# A nanobody against a Ruminococcus HPr protein

The starting design was a 125-residue nanobody directed at a Ruminococcus protein annotated as a PTS HPr component with a phosphorylation site, possibly one domain of a larger protein.

Target sequence: MFSVPVSIKDKKEMIDMFETLAHFPDTVMMLRNGDNTVDAHSLMGFFTIDEKMPIELLLESEPDDNLKQAISKFAFVNA

Starting nanobody: EVQLVESGGGLVEAGGSLRLSCVASGLTSSILAMAWFRQVPGQEREFVSHINVSGGRTYYADSVKGRFTISRDNAKNAMYLQMNELKPDDTAVYYCAALTGLVPSVSRPENYGFWGQGTQVTVSS

A model of the two together, with the target as the first chain:
Amino acid sequence: MFSVPVSIKDKKEMIDMFETLAHFPDTVMMLRNGDNTVDAHSLMGFFTIDEKMPIELLLESEPDDNLKQAISKFAFVNA
Amino acid sequence: EVQLVESGGGLVEAGGSLRLSCVASGLTSSILAMAWFRQVPGQEREFVSHINVSGGRTYYADSVKGRFTISRDNAKNAMYLQMNELKPDDTAVYYCAALTGLVPSVSRPENYGFWGQGTQVTVSS
Repeated sequence: MFSVPVSIKDKKEMIDMFETLAHFPDTVMMLRNGDNTVDAHSLMGFFTIDEKMPIELLLESEPDDNLKQAISKFAFVNA
Repeated sequence: EVQLVESGGGLVEAGGSLRLSCVASGLTSSILAMAWFRQVPGQEREFVSHINVSGGRTYYADSVKGRFTISRDNAKNAMYLQMNELKPDDTAVYYCAALTGLVPSVSRPENYGFWGQGTQVTVSS
């Protein structure tokens, strides 16, 4: 299990992240937000995310270069 | 391979300003983020600031918030640190660092794979 901390600061970024991840339909991805874990390919799941709480993108393994580049704009949250 | 070269350090009186530059060369398309760290002899490297290449997001250590501003010029593969209201406690060697992989924390120096040689900043009273 590989975990990437990510940040979504508003609804526009939420939609952008969902659409970005939709380009990788065969990749199993989950979002963990406190006690809430949702399928990253579920739009309804995305709208249950509380952006004031930490968000983690969960992958089965380290992302390849294409996925890494795609998600990097949401990554690198504060320490 | 990524190479980083810092410049812009020097001696300045307290309350003054300096602008540091870091120019990246080599495999620069692989850079996901860049950061500034600083080090005083006998101490560990301290996180100063971070910039995300793709998203433009920035983070600052509490000790520099409001005084320092990180920015990036993508066309020149350059990163800058504008340092205002300098204090003697800001005296250190300032290092540029780069990430080519995803990491759990941007403030930990062990997560950065590429480093410059450093530039000295000295703030006199």

Residues are numbered sequentially along each chain, without an antibody numbering scheme. All structures and outcomes described here were computed, and none was tested by experiment.

The nanobody sat against a target helix, from K68 to F74, and the loop that follows it. Binder residues L32 and A33 of CDR1, H50 and Y59 of CDR2, and L99, L102, V103 and V106 of CDR3 gathered around target F76. In CDR2, N52, S54 and Y59 supplied hydrogen bonds, while R57 bonded to target S7 and formed a salt bridge with E13. Each step altered the incumbent, the best design up to that point, and was judged against it.

## Position 101 and the CDR2 contacts

The first step, G101W, was predicted to be severely detrimental to binding. Binder G101 had only grazed target K68 and F76, and with tryptophan the nanobody could no longer be placed reliably. The large ring may have lacked room, or the loop may have needed a backbone shape that it disfavored.

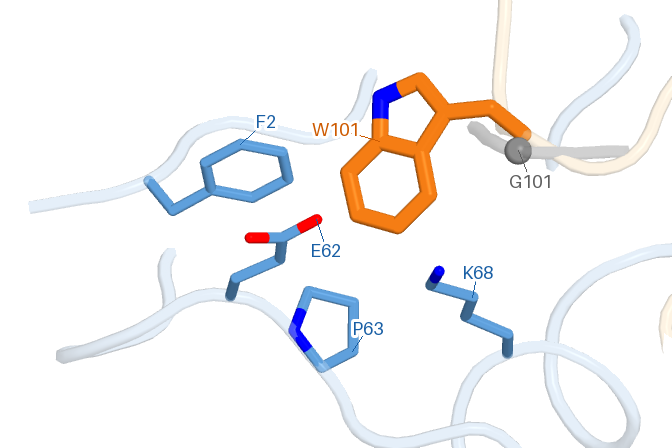
G101W near target E62, P63 and K68, with the old side chain gray, the new one orange and target residues blue. In every panel, a dashed line is a polar contact in that particular model; only those that persist from model to model count as bonds in the text.

The Y59L+G101R variant was expected to bind much less tightly than the incumbent. Binder Y59 had hydrogen-bonded to the backbone of target F76 and lain against F76, V77 and N78. Leucine could not make that side-chain bond, and arginine put a long, positive group near target K68. The variant's placement was uncertain, and this step could not separate the two effects.

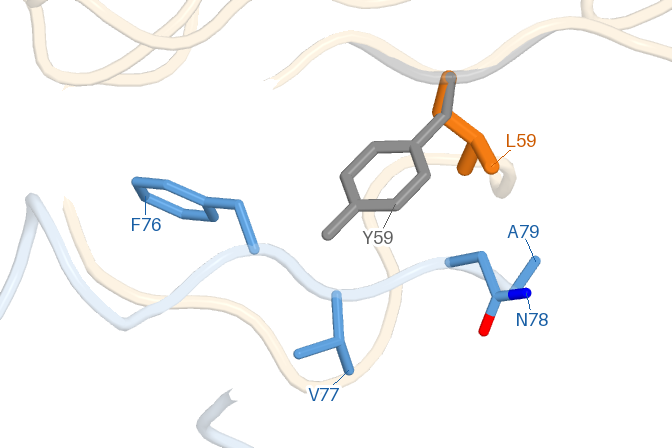
Y59L, laid onto the earlier design's pose, beside target F76, V77, N78 and A79.

For N52Q+S54G, the prediction was poorer binding. Binder N52 had hydrogen-bonded to the backbone of target S72 and A75, while S54 bonded to S72 and touched K73. No dependable arrangement emerged for the variant. Glutamine's extra length may have put its amide out of register, and glycine left no side chain to meet the helix.

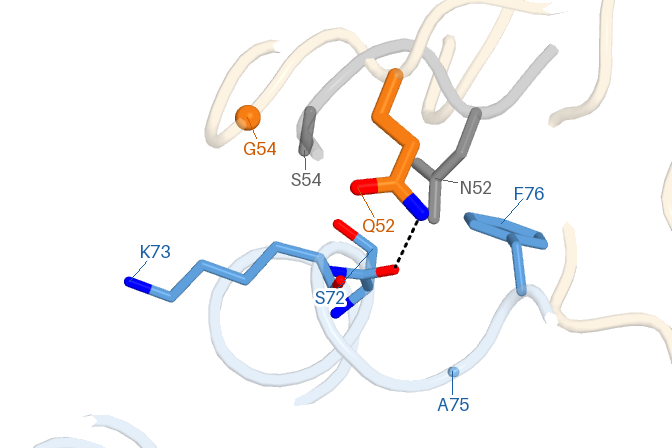
N52Q+S54G beside target S72, K73, A75 and F76.

Relative to the incumbent, S54V+G101D was predicted to bind better, and it was carried forward. Binder V54 gave up the hydrogen bond to target S72 but stayed against K73. D101 formed a salt bridge with target K68, despite lying near the like-charged E62. Elsewhere, binder V106 gained a main-chain hydrogen bond with target N78, which Y59 stopped touching. The salt bridge was a plausible source of the gain, though neither replacement was tested alone.

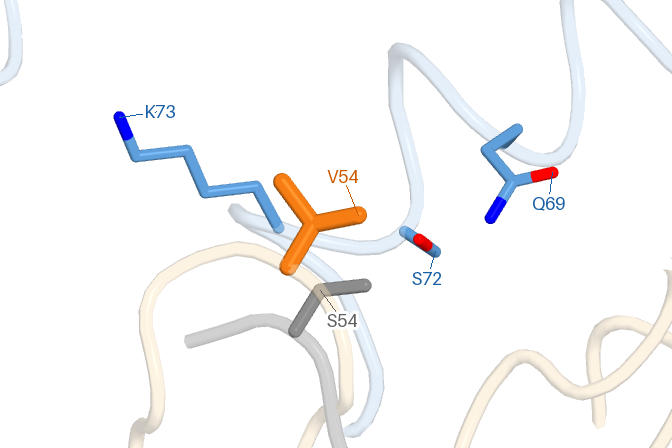
S54V beside target Q69, S72 and K73.

## The target's C-terminal end and the interface rim

S30D+Y59L was predicted to benefit binding and became the incumbent. Binder S30 had made no lasting contact, and D30 lay near target D65, a pairing of like charges. At binder position 59, tyrosine's contact with target A79 gave way to leucine's with V77. The nonpolar match may have helped, but the contacts did not clearly explain the gain. Y59L was evidently tolerable here, which cast suspicion on G101R in the earlier pair.

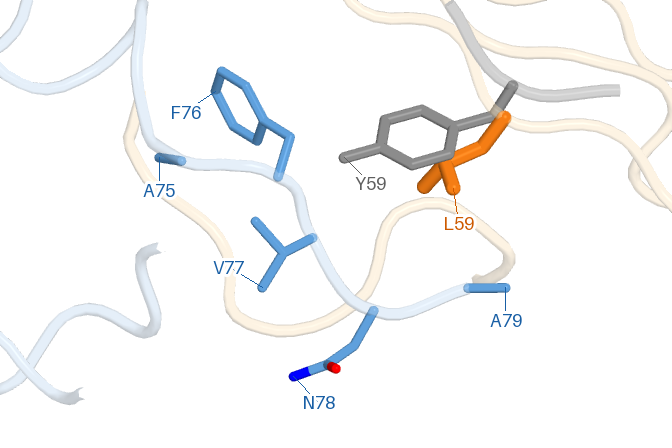
Y59L beside the target stretch from A75 to A79.

The S105Y variant was modelled to bind more tightly than the incumbent and took its place. Binder S105 had hydrogen-bonded to the backbone of target A79, whereas tyrosine rested against both N78 and A79. Neighboring P104 also came into contact with target P5. Broad coverage of the target's chain end appeared to be worth more than the serine's hydrogen bond.

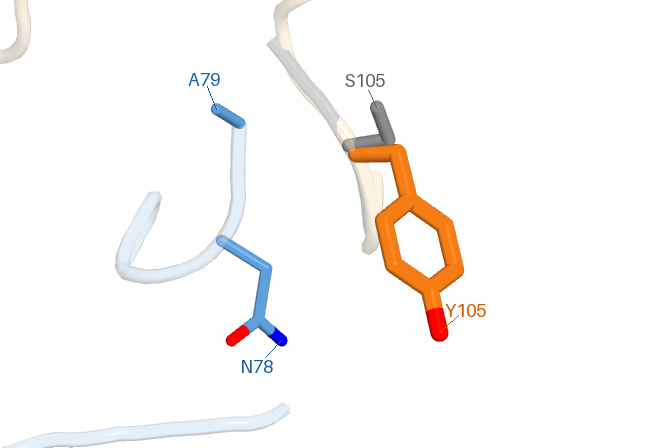
S105Y beside target N78 and A79.

The computed result for D101M was far poorer binding. Methionine removed the salt bridge to target K68, and the complex lost any well-defined arrangement, even though the repulsion from E62 was also gone. Since glycine had been workable here, lost charge was probably only part of the cause. Together with tryptophan and arginine, the result suggested that long or bulky side chains fitted poorly.

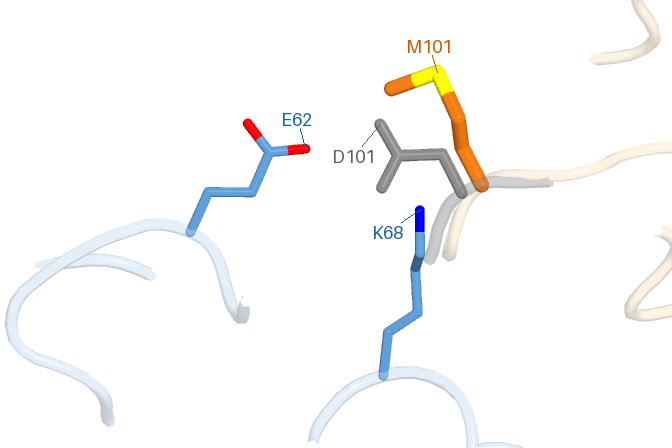
D101M near target E62 and K68.

Compared with the incumbent, R57F+Y105L was expected to bind far worse. Binder R57 was by then hydrogen-bonding to the backbone of target S7 and F74, which phenylalanine could not do. Leucine offered target N78 and A79 less surface than tyrosine had. With no trustworthy placement for the variant, the loss could not be assigned to either replacement.

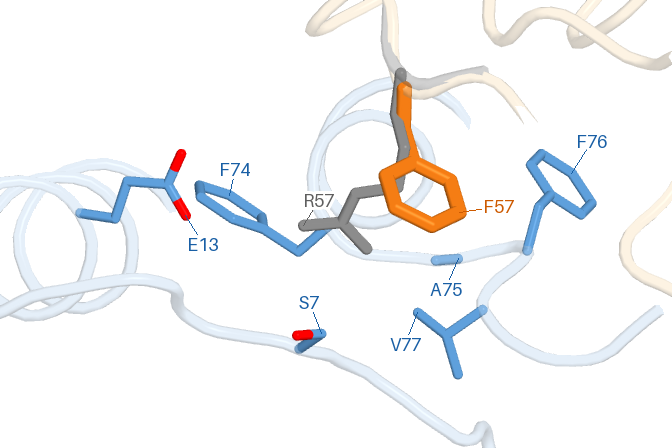
R57F, laid onto the earlier design's pose, near target S7, E13, F74 and F76.

## The helix face and its nonpolar partners

L32Q+V54Q was predicted to be strongly detrimental. Binder L32 had lain across target K68, Q69, S72 and F76, and V54 against K73. The variant's position could not be established. Both replacements put a flexible, polar side chain where a nonpolar one had sat, possibly burying amides that had no partners.

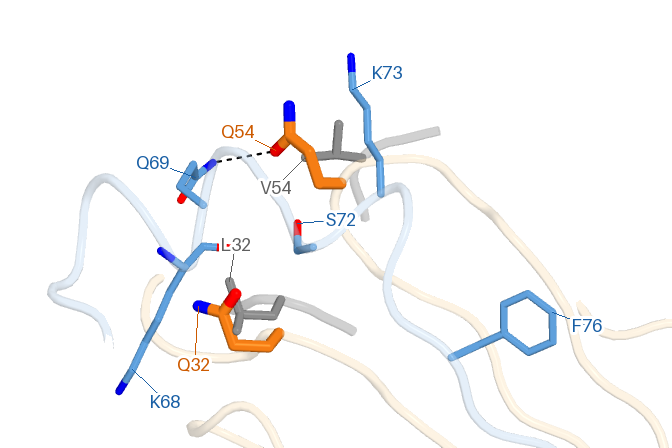
L32Q+V54Q beside target K68, Q69, S72, K73 and F76.

The S29W+L102N variant was computed to bind far less tightly than the incumbent. The backbone of binder S29 had hydrogen-bonded to target Q69, which W29 merely brushed. Binder L102 had nestled among target V4, K68, I71, S72 and F76. Asparagine kept V4 and bonded to the K68 backbone, but lost the rest. That bond was probably poor compensation for the nonpolar contact, though W29 may have shared the blame.

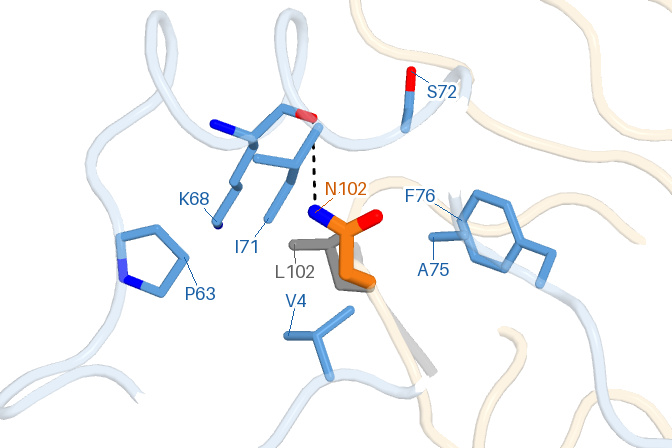
L102N among target V4, K68, I71, S72 and F76.

For L32Y, the prediction was much poorer binding. Leucine's fit against the target helix and F76 was replaced by no reliable arrangement at all. This single replacement showed how sensitive the position was, presumably because a longer, rigid ring could not occupy the space of a branched aliphatic group.

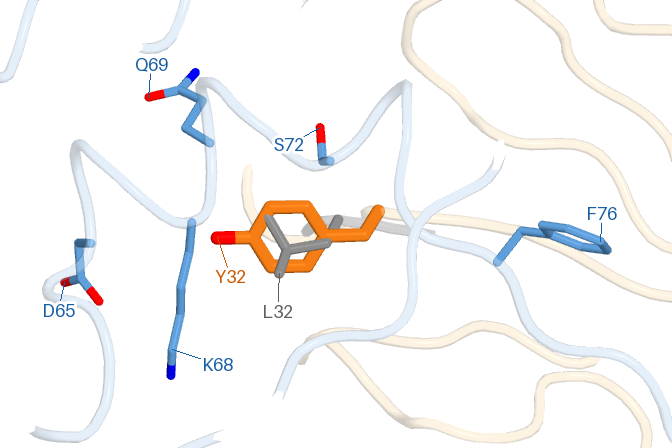
L32Y near target D65, K68, Q69, S72 and F76.

Against the incumbent, L99V+P104L was predicted to bind far worse. Binder V99 still touched target F76, as leucine had. However, L104 did not maintain proline's contact with target P5, and binder V106 lost its contact with A79. Proline restricts the backbone, so removing it may have loosened CDR3, although the shorter valine could also have contributed.

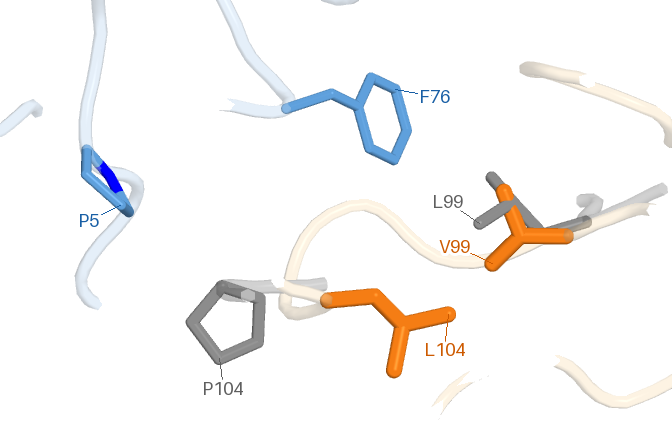
L99V+P104L with target P5 and F76.

## CDR2 at the end of the helix

V54A+R57S was predicted to be beneficial and was adopted as the incumbent. Binder A54 kept the contact with target K73, while S57 abandoned arginine's backbone bonds to S7 and F74 and found no regular partner. Binder N52 gained a hydrogen bond to the K73 backbone, and D30 no longer lay close to target D65. The smaller side chains may have let CDR2 settle more favorably. Arginine's bonds were dispensable here, so their loss alone seemed unlikely to explain R57F+Y105L.

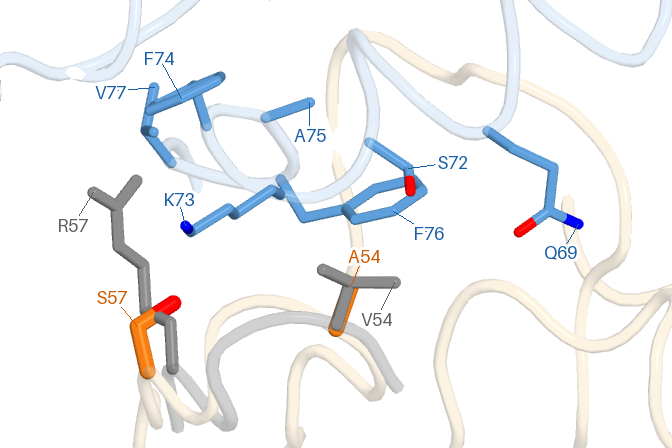
V54A+R57S near target S72, K73, F74 and F76.

The N52M variant was expected to bind much less tightly than the incumbent. Binder N52 had hydrogen-bonded to the backbone of target S72, K73 and A75 while touching F76, and with methionine the placement became doubtful. Backbone groups exposed at a helix end favor polar partners, a role that methionine fills poorly. The earlier result with glutamine hinted that length mattered too.

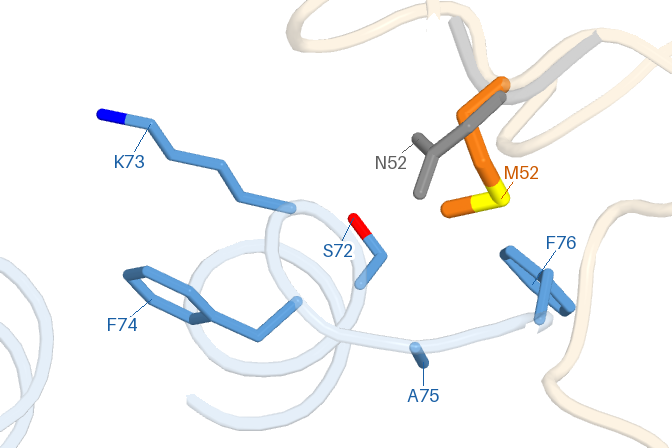
N52M, laid onto the earlier design's pose, beside the target stretch from S72 to F76.

## The flanks of target F76

The modelled outcome of L102R+S107Y was far poorer binding. Binder L102 had contacted target V4, K68, I71 and S72, and S107 had touched A79. The variant could not be positioned with any certainty. Arginine would have brought charge into a largely nonpolar recess beside a lysine, and tyrosine may have crowded the chain end.

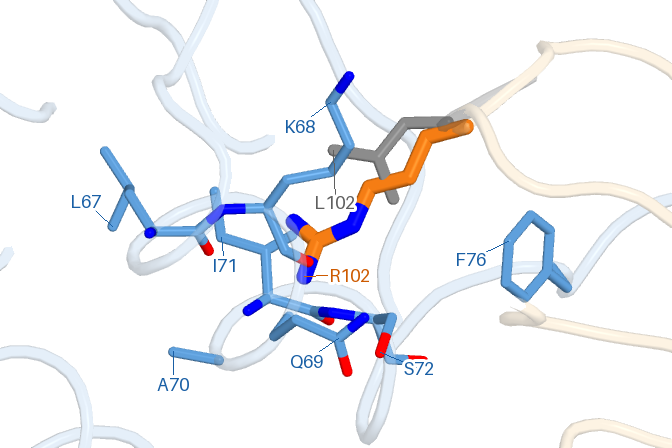
L102R, laid onto the earlier design's pose, near target K68, I71, S72 and F76.

Relative to the incumbent, Y105S+V106I was predicted to bind much worse. Serine removed the ring that had covered target N78 and A79, reversing an earlier gain. Isoleucine enlarged binder V106, which had touched target F76 and A79 and shared a main-chain hydrogen bond with N78. No firm arrangement was found, so any additional cost of isoleucine remained unknown.

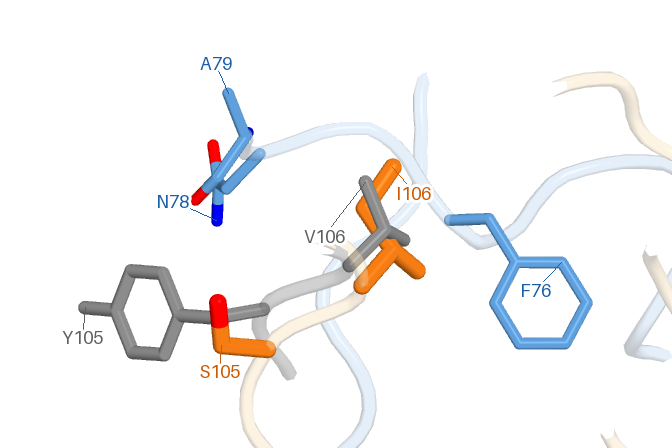
Y105S+V106I, laid onto the earlier design's pose, beside target F76, N78 and A79.

S29G+L99F was predicted to be highly detrimental, and it too yielded no reliable placement. Binder S29 had bonded to target Q69 through its backbone, which glycine retained but made more flexible. Phenylalanine added bulk where binder L99 had met target F76. Either a looser CDR1 or crowding around F76 could have been responsible.

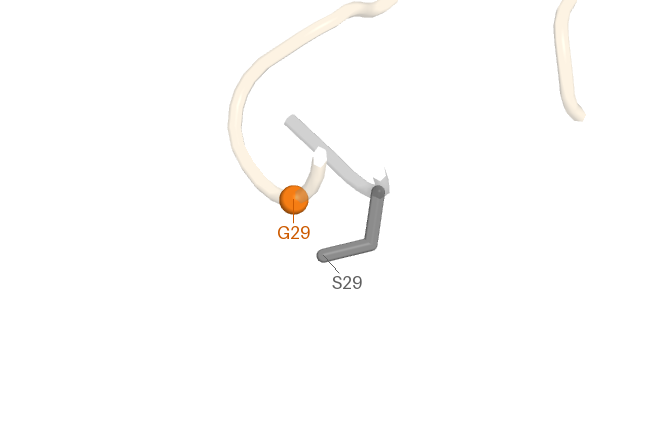
S29G, with no target residue close enough to be drawn.

## The assembled interface

The best design was the incumbent established by V54A+R57S. It differed from the start by S30D+S54A+R57S+Y59L+G101D+S105Y, was predicted to bind far better, and had a confidently modelled interface.

Final nanobody: EVQLVESGGGLVEAGGSLRLSCVASGLTSDILAMAWFRQVPGQEREFVSHINVAGGSTLYADSVKGRFTISRDNAKNAMYLQMNELKPDDTAVYYCAALTDLVPYVSRPENYGFWGQGTQVTVSS

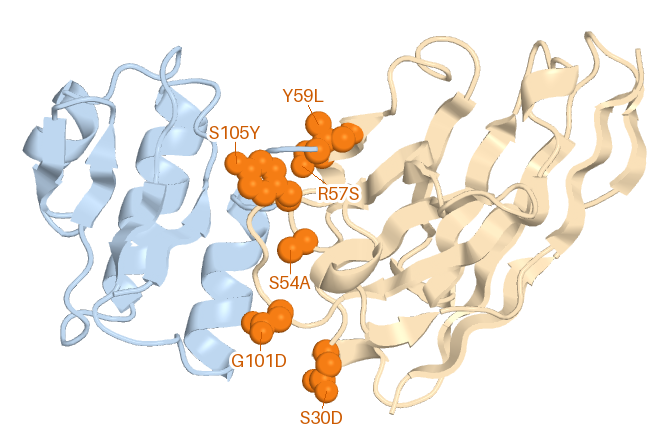
The whole final complex, with the target pale blue, the binder pale orange and side chains that differ from the start as orange spheres.

The predictions favored a close, mostly nonpolar enclosure of target F76 by binder L32, A33, H50, L99, V103 and V106. Along the target helix, they favored leucine at binder positions 32 and 102, a short acidic side chain at 101 facing target K68, and asparagine at 52 to meet the exposed backbone. At the far side, binder P104 suited target P5, the ring of Y105 covered N78 and A79, and V106 supplied a main-chain bond to N78. Small residues at binder positions 54 and 57 were favored as a pair.

The clearest things to avoid were long or bulky side chains at binder position 101, tyrosine at 32, methionine at 52 and a return to serine at 105. Polar residues at 32 or 102, resizing L99 and removing P104 also accompanied large predicted losses, though each was seen only alongside another replacement.